Side-chain edits in a minibinder against dethiobiotin synthetase

The target is dethiobiotin synthetase from Cyanophyceae: MNYETARKLLIDQTITTEENPDALLTRMKQGKPPVPGQITSILLALKVVFEALKDAKTLDRELALALYQLSIKAQQLFAAGRKAGIDWPPLLKEDLLRISLASESIFSGIWQTLAPISLGKL

The starting design is a minibinder of 67 residues: MNAEYLKRIIRRDLSPKYGYSNKKKISIIKPMLEEIEESEDEDLKEVYEFLKELLAEAERELAEEES

In silico complex, binder last:
Amino acid sequence: MNYETARKLLIDQTITTEENPDALLTRMKQGKPPVPGQITSILLALKVVFEALKDAKTLDRELALALYQLSIKAQQLFAAGRKAGIDWPPLLKEDLLRISLASESIFSGIWQTLAPISLGKL
Amino acid sequence: MNAEYLKRIIRRDLSPKYGYSNKKKISIIKPMLEEIEESEDEDLKEVYEFLKELLAEAERELAEEES
């Protein structure tokens, strides 16, 4: 089940209970970087969800909440950690921006890709 | 995010600098394959084939270690 597995993966990344200690938001609340492969799995899941929902007019509330938390809450935790002196991995900011763009693509039904990093950023 | 970007971050995940065993590499790669194995998206199909190659390499190396 590609869609259902991807949906569950995304929701699980936003659960901050002790039962899910490696969830992205749990790790970021603790000032810990994502585990290797975690960002990749999230991005793959976002692309799978987009493909499944691109022609849909609605999405379920639980998925919508997860997309909000991955897009906005994760960036808030990044900013708070930087303020608190956390030395985040150099590419984490870009990773979070790509998660946000993928989430926006799911809401709009139009897959938006970033231009290559070296162009258009000035 | 196109196939080339996704391949780049997968290579970052599996960088030799982490010193991962072949068992660890397999544990990272297999879930990614399961996430995308039925996707009709052309970028994800390309990433799937890439991950299959990486998995085959890690499994071959693991088999050599255990023989």

The site centres on a target helix carrying Thr40, Ser41, Leu43, Leu44, Ala45 and Lys47. In the starting design, the binder's first helix lays Leu6, Ile9 and Ile10 against it, and the second adds Met32, Glu35 and Ile36. At one end, binder Asp13 hydrogen-bonds to target Thr40 and the backbone of Gly37, while binder Arg12 pairs with target Asp95. At the other, binder Asp41 and Asp43 form salt bridges with target Lys47.

All structures and changes in binding described here come from computation, not from experiment. Each design makes one edit to the best design so far and is compared with it.

1. With I9L, predicted binding is much stronger than for the starting design. Both isoleucine and leucine rest against target Thr40 from the binder's first helix. Elsewhere, the backbone of binder Met1 gains a hydrogen bond to target Lys47, and binder Ile10 loses touch with Thr40. These shifts do not readily explain so large a gain. Leucine branches farther from the backbone and generally suits a helix better, so it may settle more easily here. The edit is carried forward.

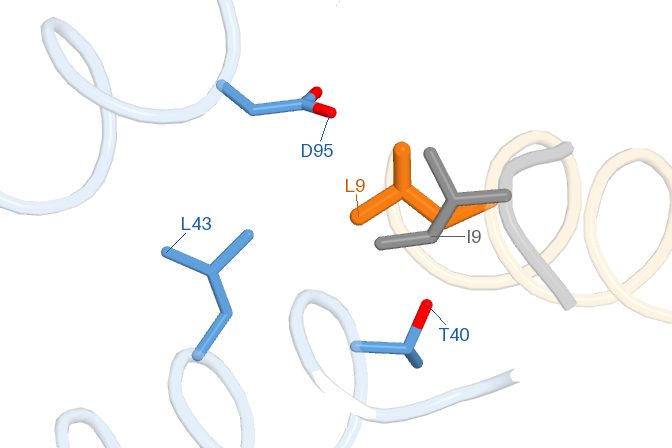
I9L beside target Thr40, Leu43 and Asp95, with the old side chain in gray, the new one in orange and the target's residues in blue. Throughout, dashed lines are the polar contacts of just the one model drawn; the text follows the consensus of the predictions, so the two can differ.

2. D41Q, in the loop before the binder's third helix, leaves predicted affinity about the same. The aspartate forms a salt bridge with target Lys47 but also lies against the negatively charged target Glu51. Neutral glutamine still touches Glu51, while giving up both the attraction and the repulsion, which may roughly cancel. Asp41 stays.

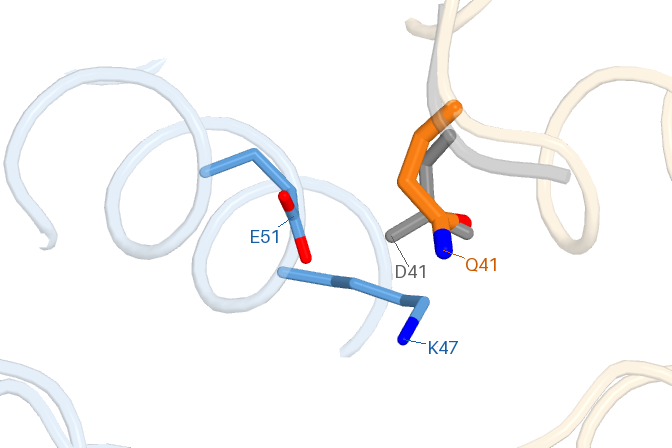
D41Q with target Lys47 and Glu51.

3. E35I, in the binder's second helix, is expected to help. The glutamate touches target Met1, Leu9 and Ser41, and hydrogen-bonds to Ser41 and the backbone of Ala45. Isoleucine has no polar group to offer and instead nestles among target Leu9, Ser41, Leu44 and Ala45. This largely nonpolar patch probably prefers a hydrocarbon to a charge that must shed water to enter. The gain comes even though binder Asp41 loses its salt bridge to target Lys47, and Ile35 is kept.

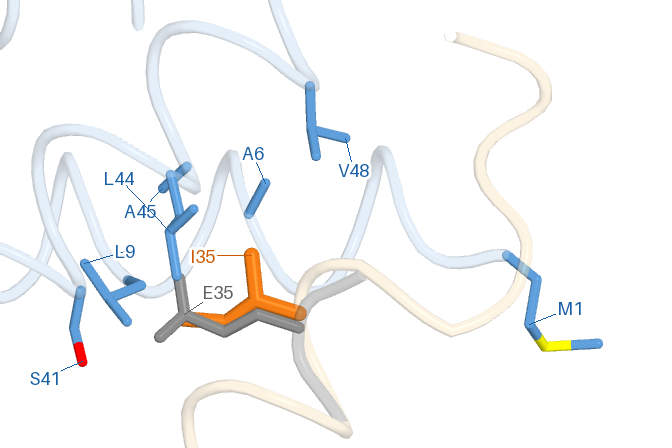
E35I among target Leu9, Ser41, Leu44 and Ala45.

4. Predicted affinity decreases sharply with D13Y. In the binder's first helix, Asp13 sits against target Gly37 and hydrogen-bonds to target Thr40. The tyrosine cannot be placed reliably in the model, so there are no new contacts to interpret. A plausible inference is that a large ring cannot reproduce the close polar contact of a short carboxylate. Asp13 is retained.

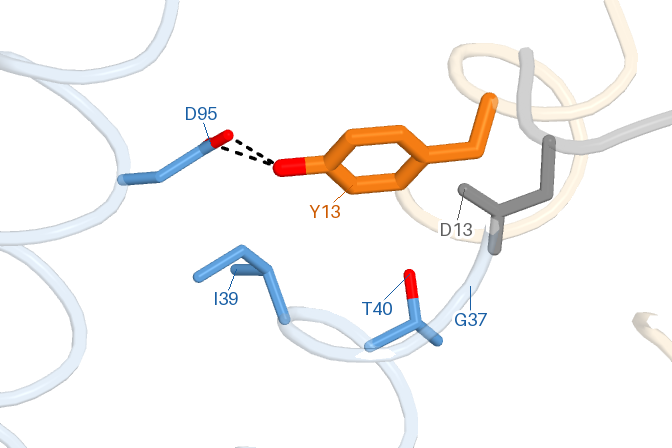
D13Y near target Gly37, Ile39, Thr40 and Asp95.

5. M32F makes no appreciable difference to predicted binding. From the binder's second helix, methionine covers target Gly37, Thr40 and Leu44. Phenylalanine covers these and target Ser41 too, while binder Asp13 loses its contact with Gly37. The position seems to accept either hydrophobic side chain, with no net reward for extra bulk. Met32 remains.

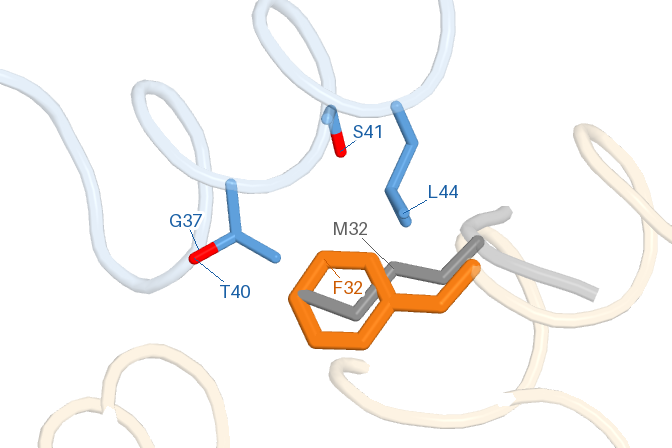
M32F facing target Gly37, Thr40, Ser41 and Leu44.

6. For I35M, predicted affinity is lower. Methionine keeps the isoleucine's contacts with target Leu44 and Ala45 and reaches target Ala6, but lets go of target Leu9 and Ser41. The salt bridge from binder Asp41 to target Lys47 returns without making up the difference. Hydrophobicity alone seems insufficient here: compact, branched isoleucine may fill the patch better than the longer, more flexible methionine or glutamate. The best design so far keeps Ile35.

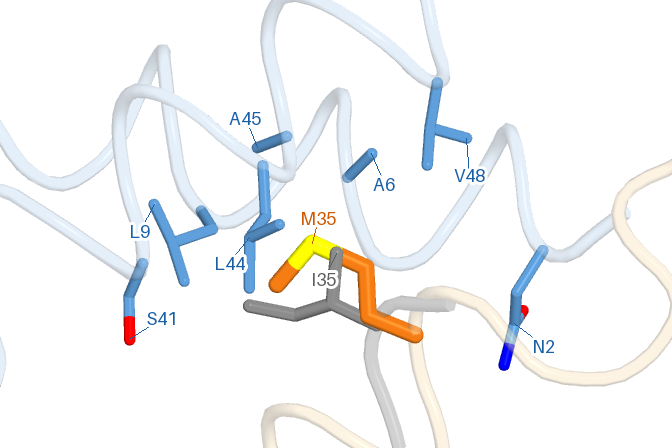
I35M with target Ala6, Leu9, Ser41, Leu44 and Ala45.

7. S39Q, in the loop after the binder's second helix, gives much the same predicted affinity. Serine hydrogen-bonds to target Glu51, whereas glutamine bonds to the backbone of target Met1 and touches target Val48. Binder Glu34, Ile35 and Glu37 also pick up contacts with that methionine. Chain ends are often mobile, which may be why these additions bring no net benefit. The edit is not kept.

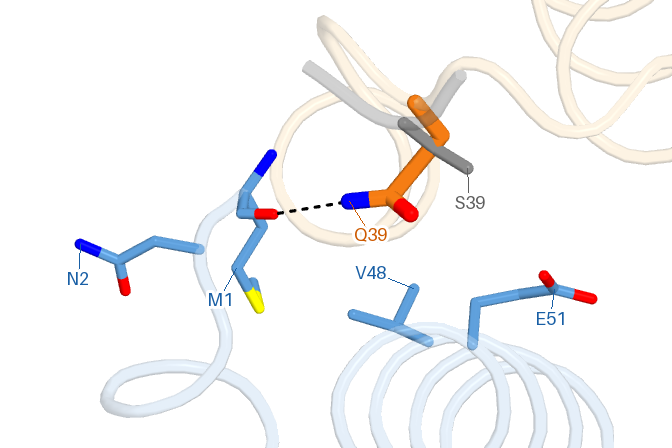
S39Q alongside target Met1, Asn2, Val48 and Glu51.

8. Predicted binding is essentially unchanged by E38D. In the same binder loop, glutamate leans on target Met1, while the shorter aspartate keeps the charge and only grazes target Asn2. Contact with the very start of the target chain again appears to count for little. Glu38 stays.

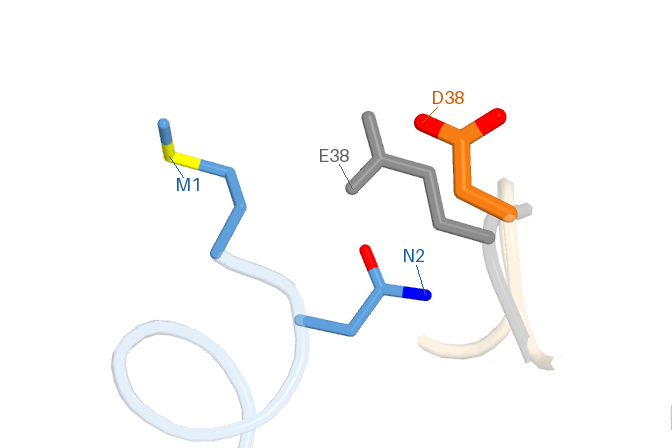
E38D next to target Met1 and Asn2.

9. With L6F, in the binder's first helix, predicted affinity increases. Leucine touches target Leu44, whereas phenylalanine spreads across target Leu43, Leu44 and Lys47. The broad ring probably covers more nonpolar surface, including the hydrocarbon stem of the lysine. Its neighbours adjust: binder Met1 leaves Leu43, binder Tyr5 trades a hydrogen bond to target Arg98 for contact with target Thr113, and binder Arg12 comes close to Arg98. Phe6 joins the best design so far.

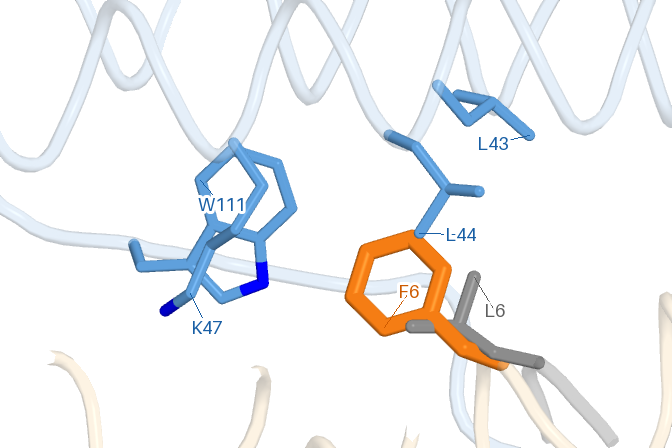
L6F against target Leu43, Leu44, Lys47 and Trp111.

10. R12K is expected to hurt. Arginine, in the binder's first helix, forms a salt bridge with target Asp95 despite the like charge of target Arg98 nearby. Lysine is also positive, but it lies against target Leu91 and makes no such bridge. Binder Met1 regains target Leu43, and binder Tyr5 swaps target Thr113 for its earlier hydrogen bond to Arg98, without offsetting the loss. The reach and forked tip of arginine probably matter for meeting Asp95, and Arg12 is retained.

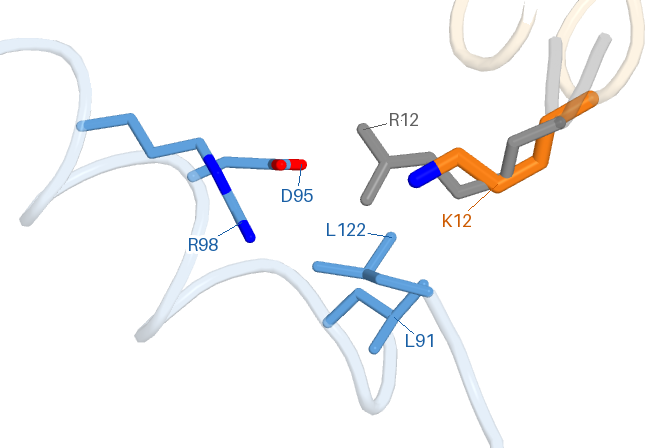
R12K with target Leu91, Asp95 and Arg98.

11. After Y5D, predicted affinity holds about level. Tyrosine, early in the binder's first helix, rests on target Arg98 and Thr113, while aspartate finds no lasting partner. Binder Met1, however, gains contacts with target Leu43 and Arg98 and a backbone hydrogen bond to target Trp111, and binder Leu44 parts from target Val48. The new Met1 contacts may compensate for the missing ring. Tyr5 remains.

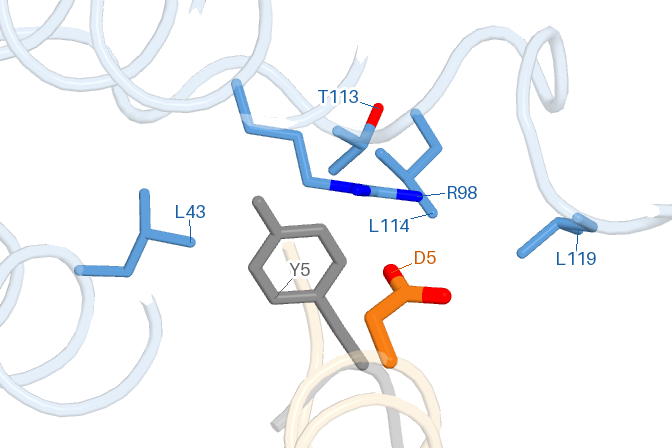
Y5D near target Leu43, Arg98 and Thr113.

12. E34A is expected neither to help nor to hurt. Although this position in the binder's second helix adjoins Ile35, neither glutamate nor alanine makes a persistent contact with the target. Successive residues in a helix point about a hundred degrees apart, so neighbours can have very different roles. The edit is set aside.

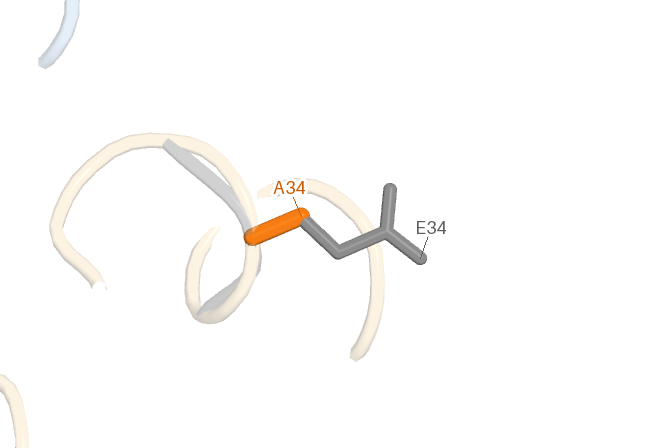
E34A on the binder, with no target residue near enough to draw.

13. N2D, at the start of the binder's first helix, has little effect on predicted binding. Asparagine only brushes target Lys47, Trp111 and Thr113, while aspartate forms a salt bridge with Lys47. An ion pair at the edge of an interface competes with water, which may explain why this one earns nothing overall. The binder keeps Asn2.

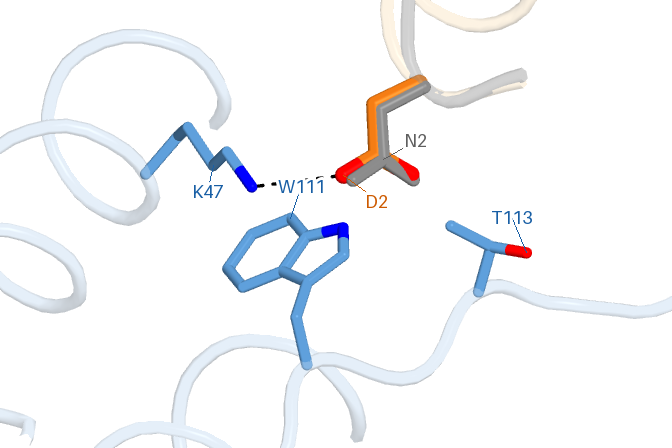
N2D beside target Lys47, Trp111 and Thr113.

14. Predicted affinity is about the same with S39T. In the best design so far, this loop serine makes only glancing contact with target Asn2, and threonine has no consistent contact at all. Elsewhere, binder Arg12 gains target Leu91 and binder Leu44 loses target Val48. With serine, glutamine and threonine faring alike, the position seems to contribute little. Ser39 stays.

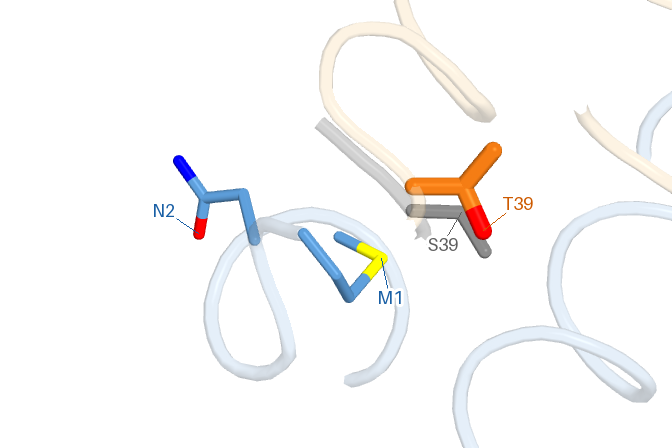
S39T with target Met1 and Asn2.

15. D41Q, now made alongside Ile35 and Phe6, again leaves predicted binding about where it was. This time the aspartate has no salt bridge to lose, and glutamine keeps the contact with target Glu51 while removing the like charge. Binder Leu9 gains target Ile117, and binder Leu44 loses target Val48. The repulsion from Glu51 is therefore probably mild, and Asp41 remains.

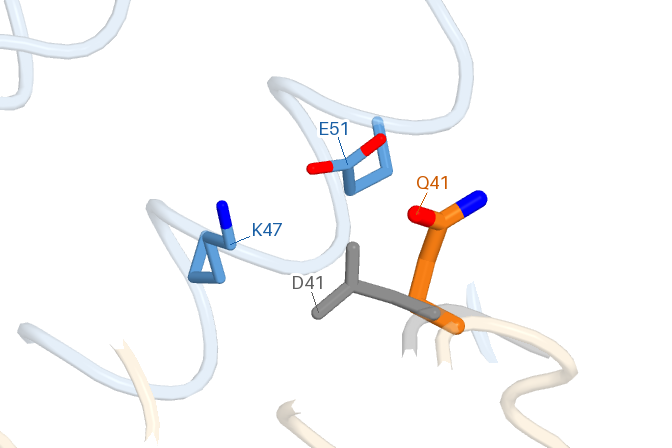
D41Q beside target Lys47 and Glu51.

16. R8V produces no clear change in predicted affinity. Neither arginine nor valine engages the target steadily from this position in the binder's first helix. A hydrophobic side chain presumably has little to offer without a surface to cover. The edit is not carried forward.

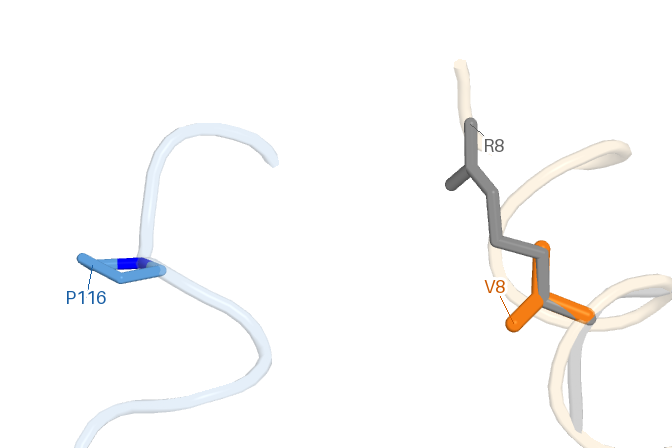
R8V with target Pro116.

17. Predicted binding is weaker with D13L. Leucine preserves the aspartate's contact with target Gly37 but cannot hydrogen-bond to target Thr40. Binder Leu9 also loses Thr40, while binder Arg12 gains target Leu91. Together with the tyrosine result, this suggests that the spot calls for a small polar group able to accept the threonine's hydrogen bond. Asp13 is kept.

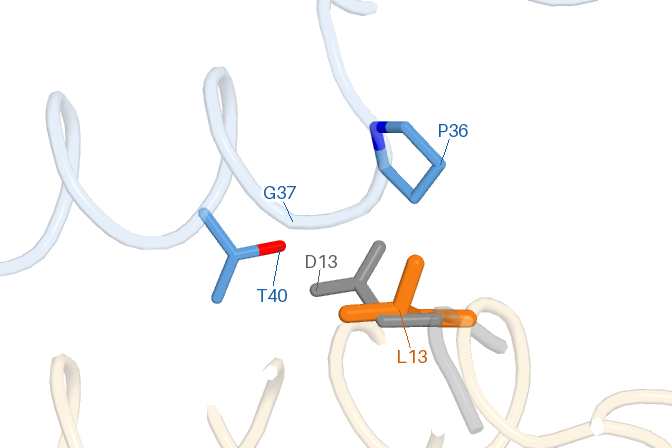
D13L facing target Pro36, Gly37 and Thr40.

18. E38Q leaves predicted affinity essentially unaltered. Glutamate and glutamine both lie against target Asn2 from the binder's loop. Removing the charge matters no more than shortening the side chain did, which points to a tolerant position. Glu38 stays.

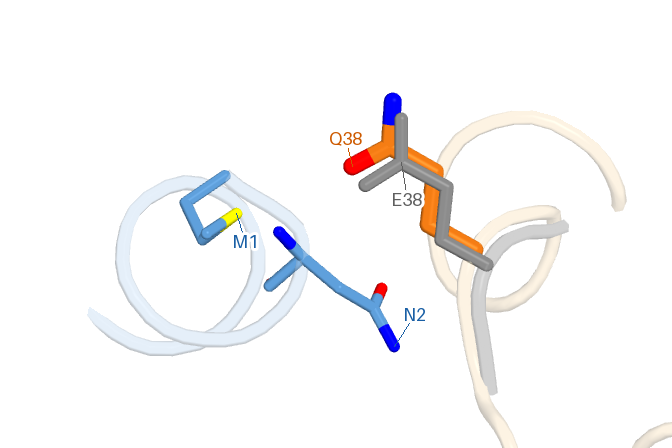
E38Q near target Met1 and Asn2.

The best design overall is design 9, which combines I9L, E35I and L6F: MNAEYFKRLIRRDLSPKYGYSNKKKISIIKPMLEIIEESEDEDLKEVYEFLKELLAEAERELAEEES

Its predicted binding is much stronger than that of the starting design, and its interface is modelled with confidence.

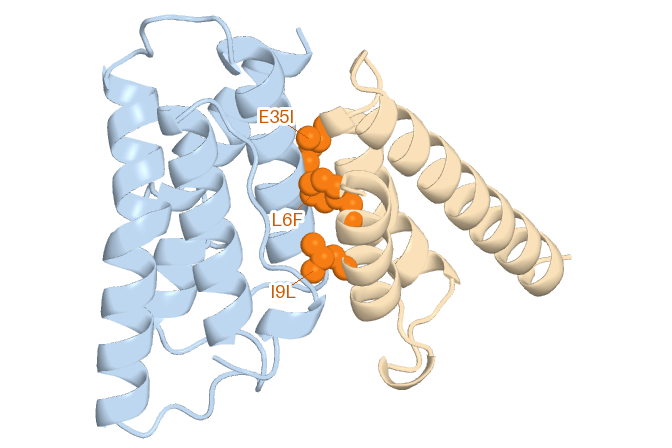
The whole final complex, with the target in pale blue, the binder in pale orange and the side chains that differ from the start as orange spheres.

For this target, the predictions favor well-fitted hydrophobic side chains along the helix from Thr40 to Lys47. That means phenylalanine at binder position 6, spanning target Leu43, Leu44 and Lys47, and leucine at position 9, against target Thr40. At position 35 it means isoleucine, between target Leu9, Ser41, Leu44 and Ala45. Binder Met32 and Ile36 also cover target Leu44, and position 32 accepts phenylalanine about as well. Shape appears to matter as much as hydrophobicity, since isoleucine at 9 and methionine at 35 both give lower predicted affinity.

Beside this core, the predictions favor two specific polar residues on the binder: Arg12 to pair with target Asp95, and Asp13 to hydrogen-bond with target Thr40. They argue against lysine at 12, bulky or nonpolar replacements at 13, and a charged glutamate in the patch at 35. The edits tried at binder positions 2, 5, 8, 34, 38, 39 and 41 hardly move predicted binding, even when they add a salt bridge or hydrogen bond, so these positions appear to offer more freedom than gain.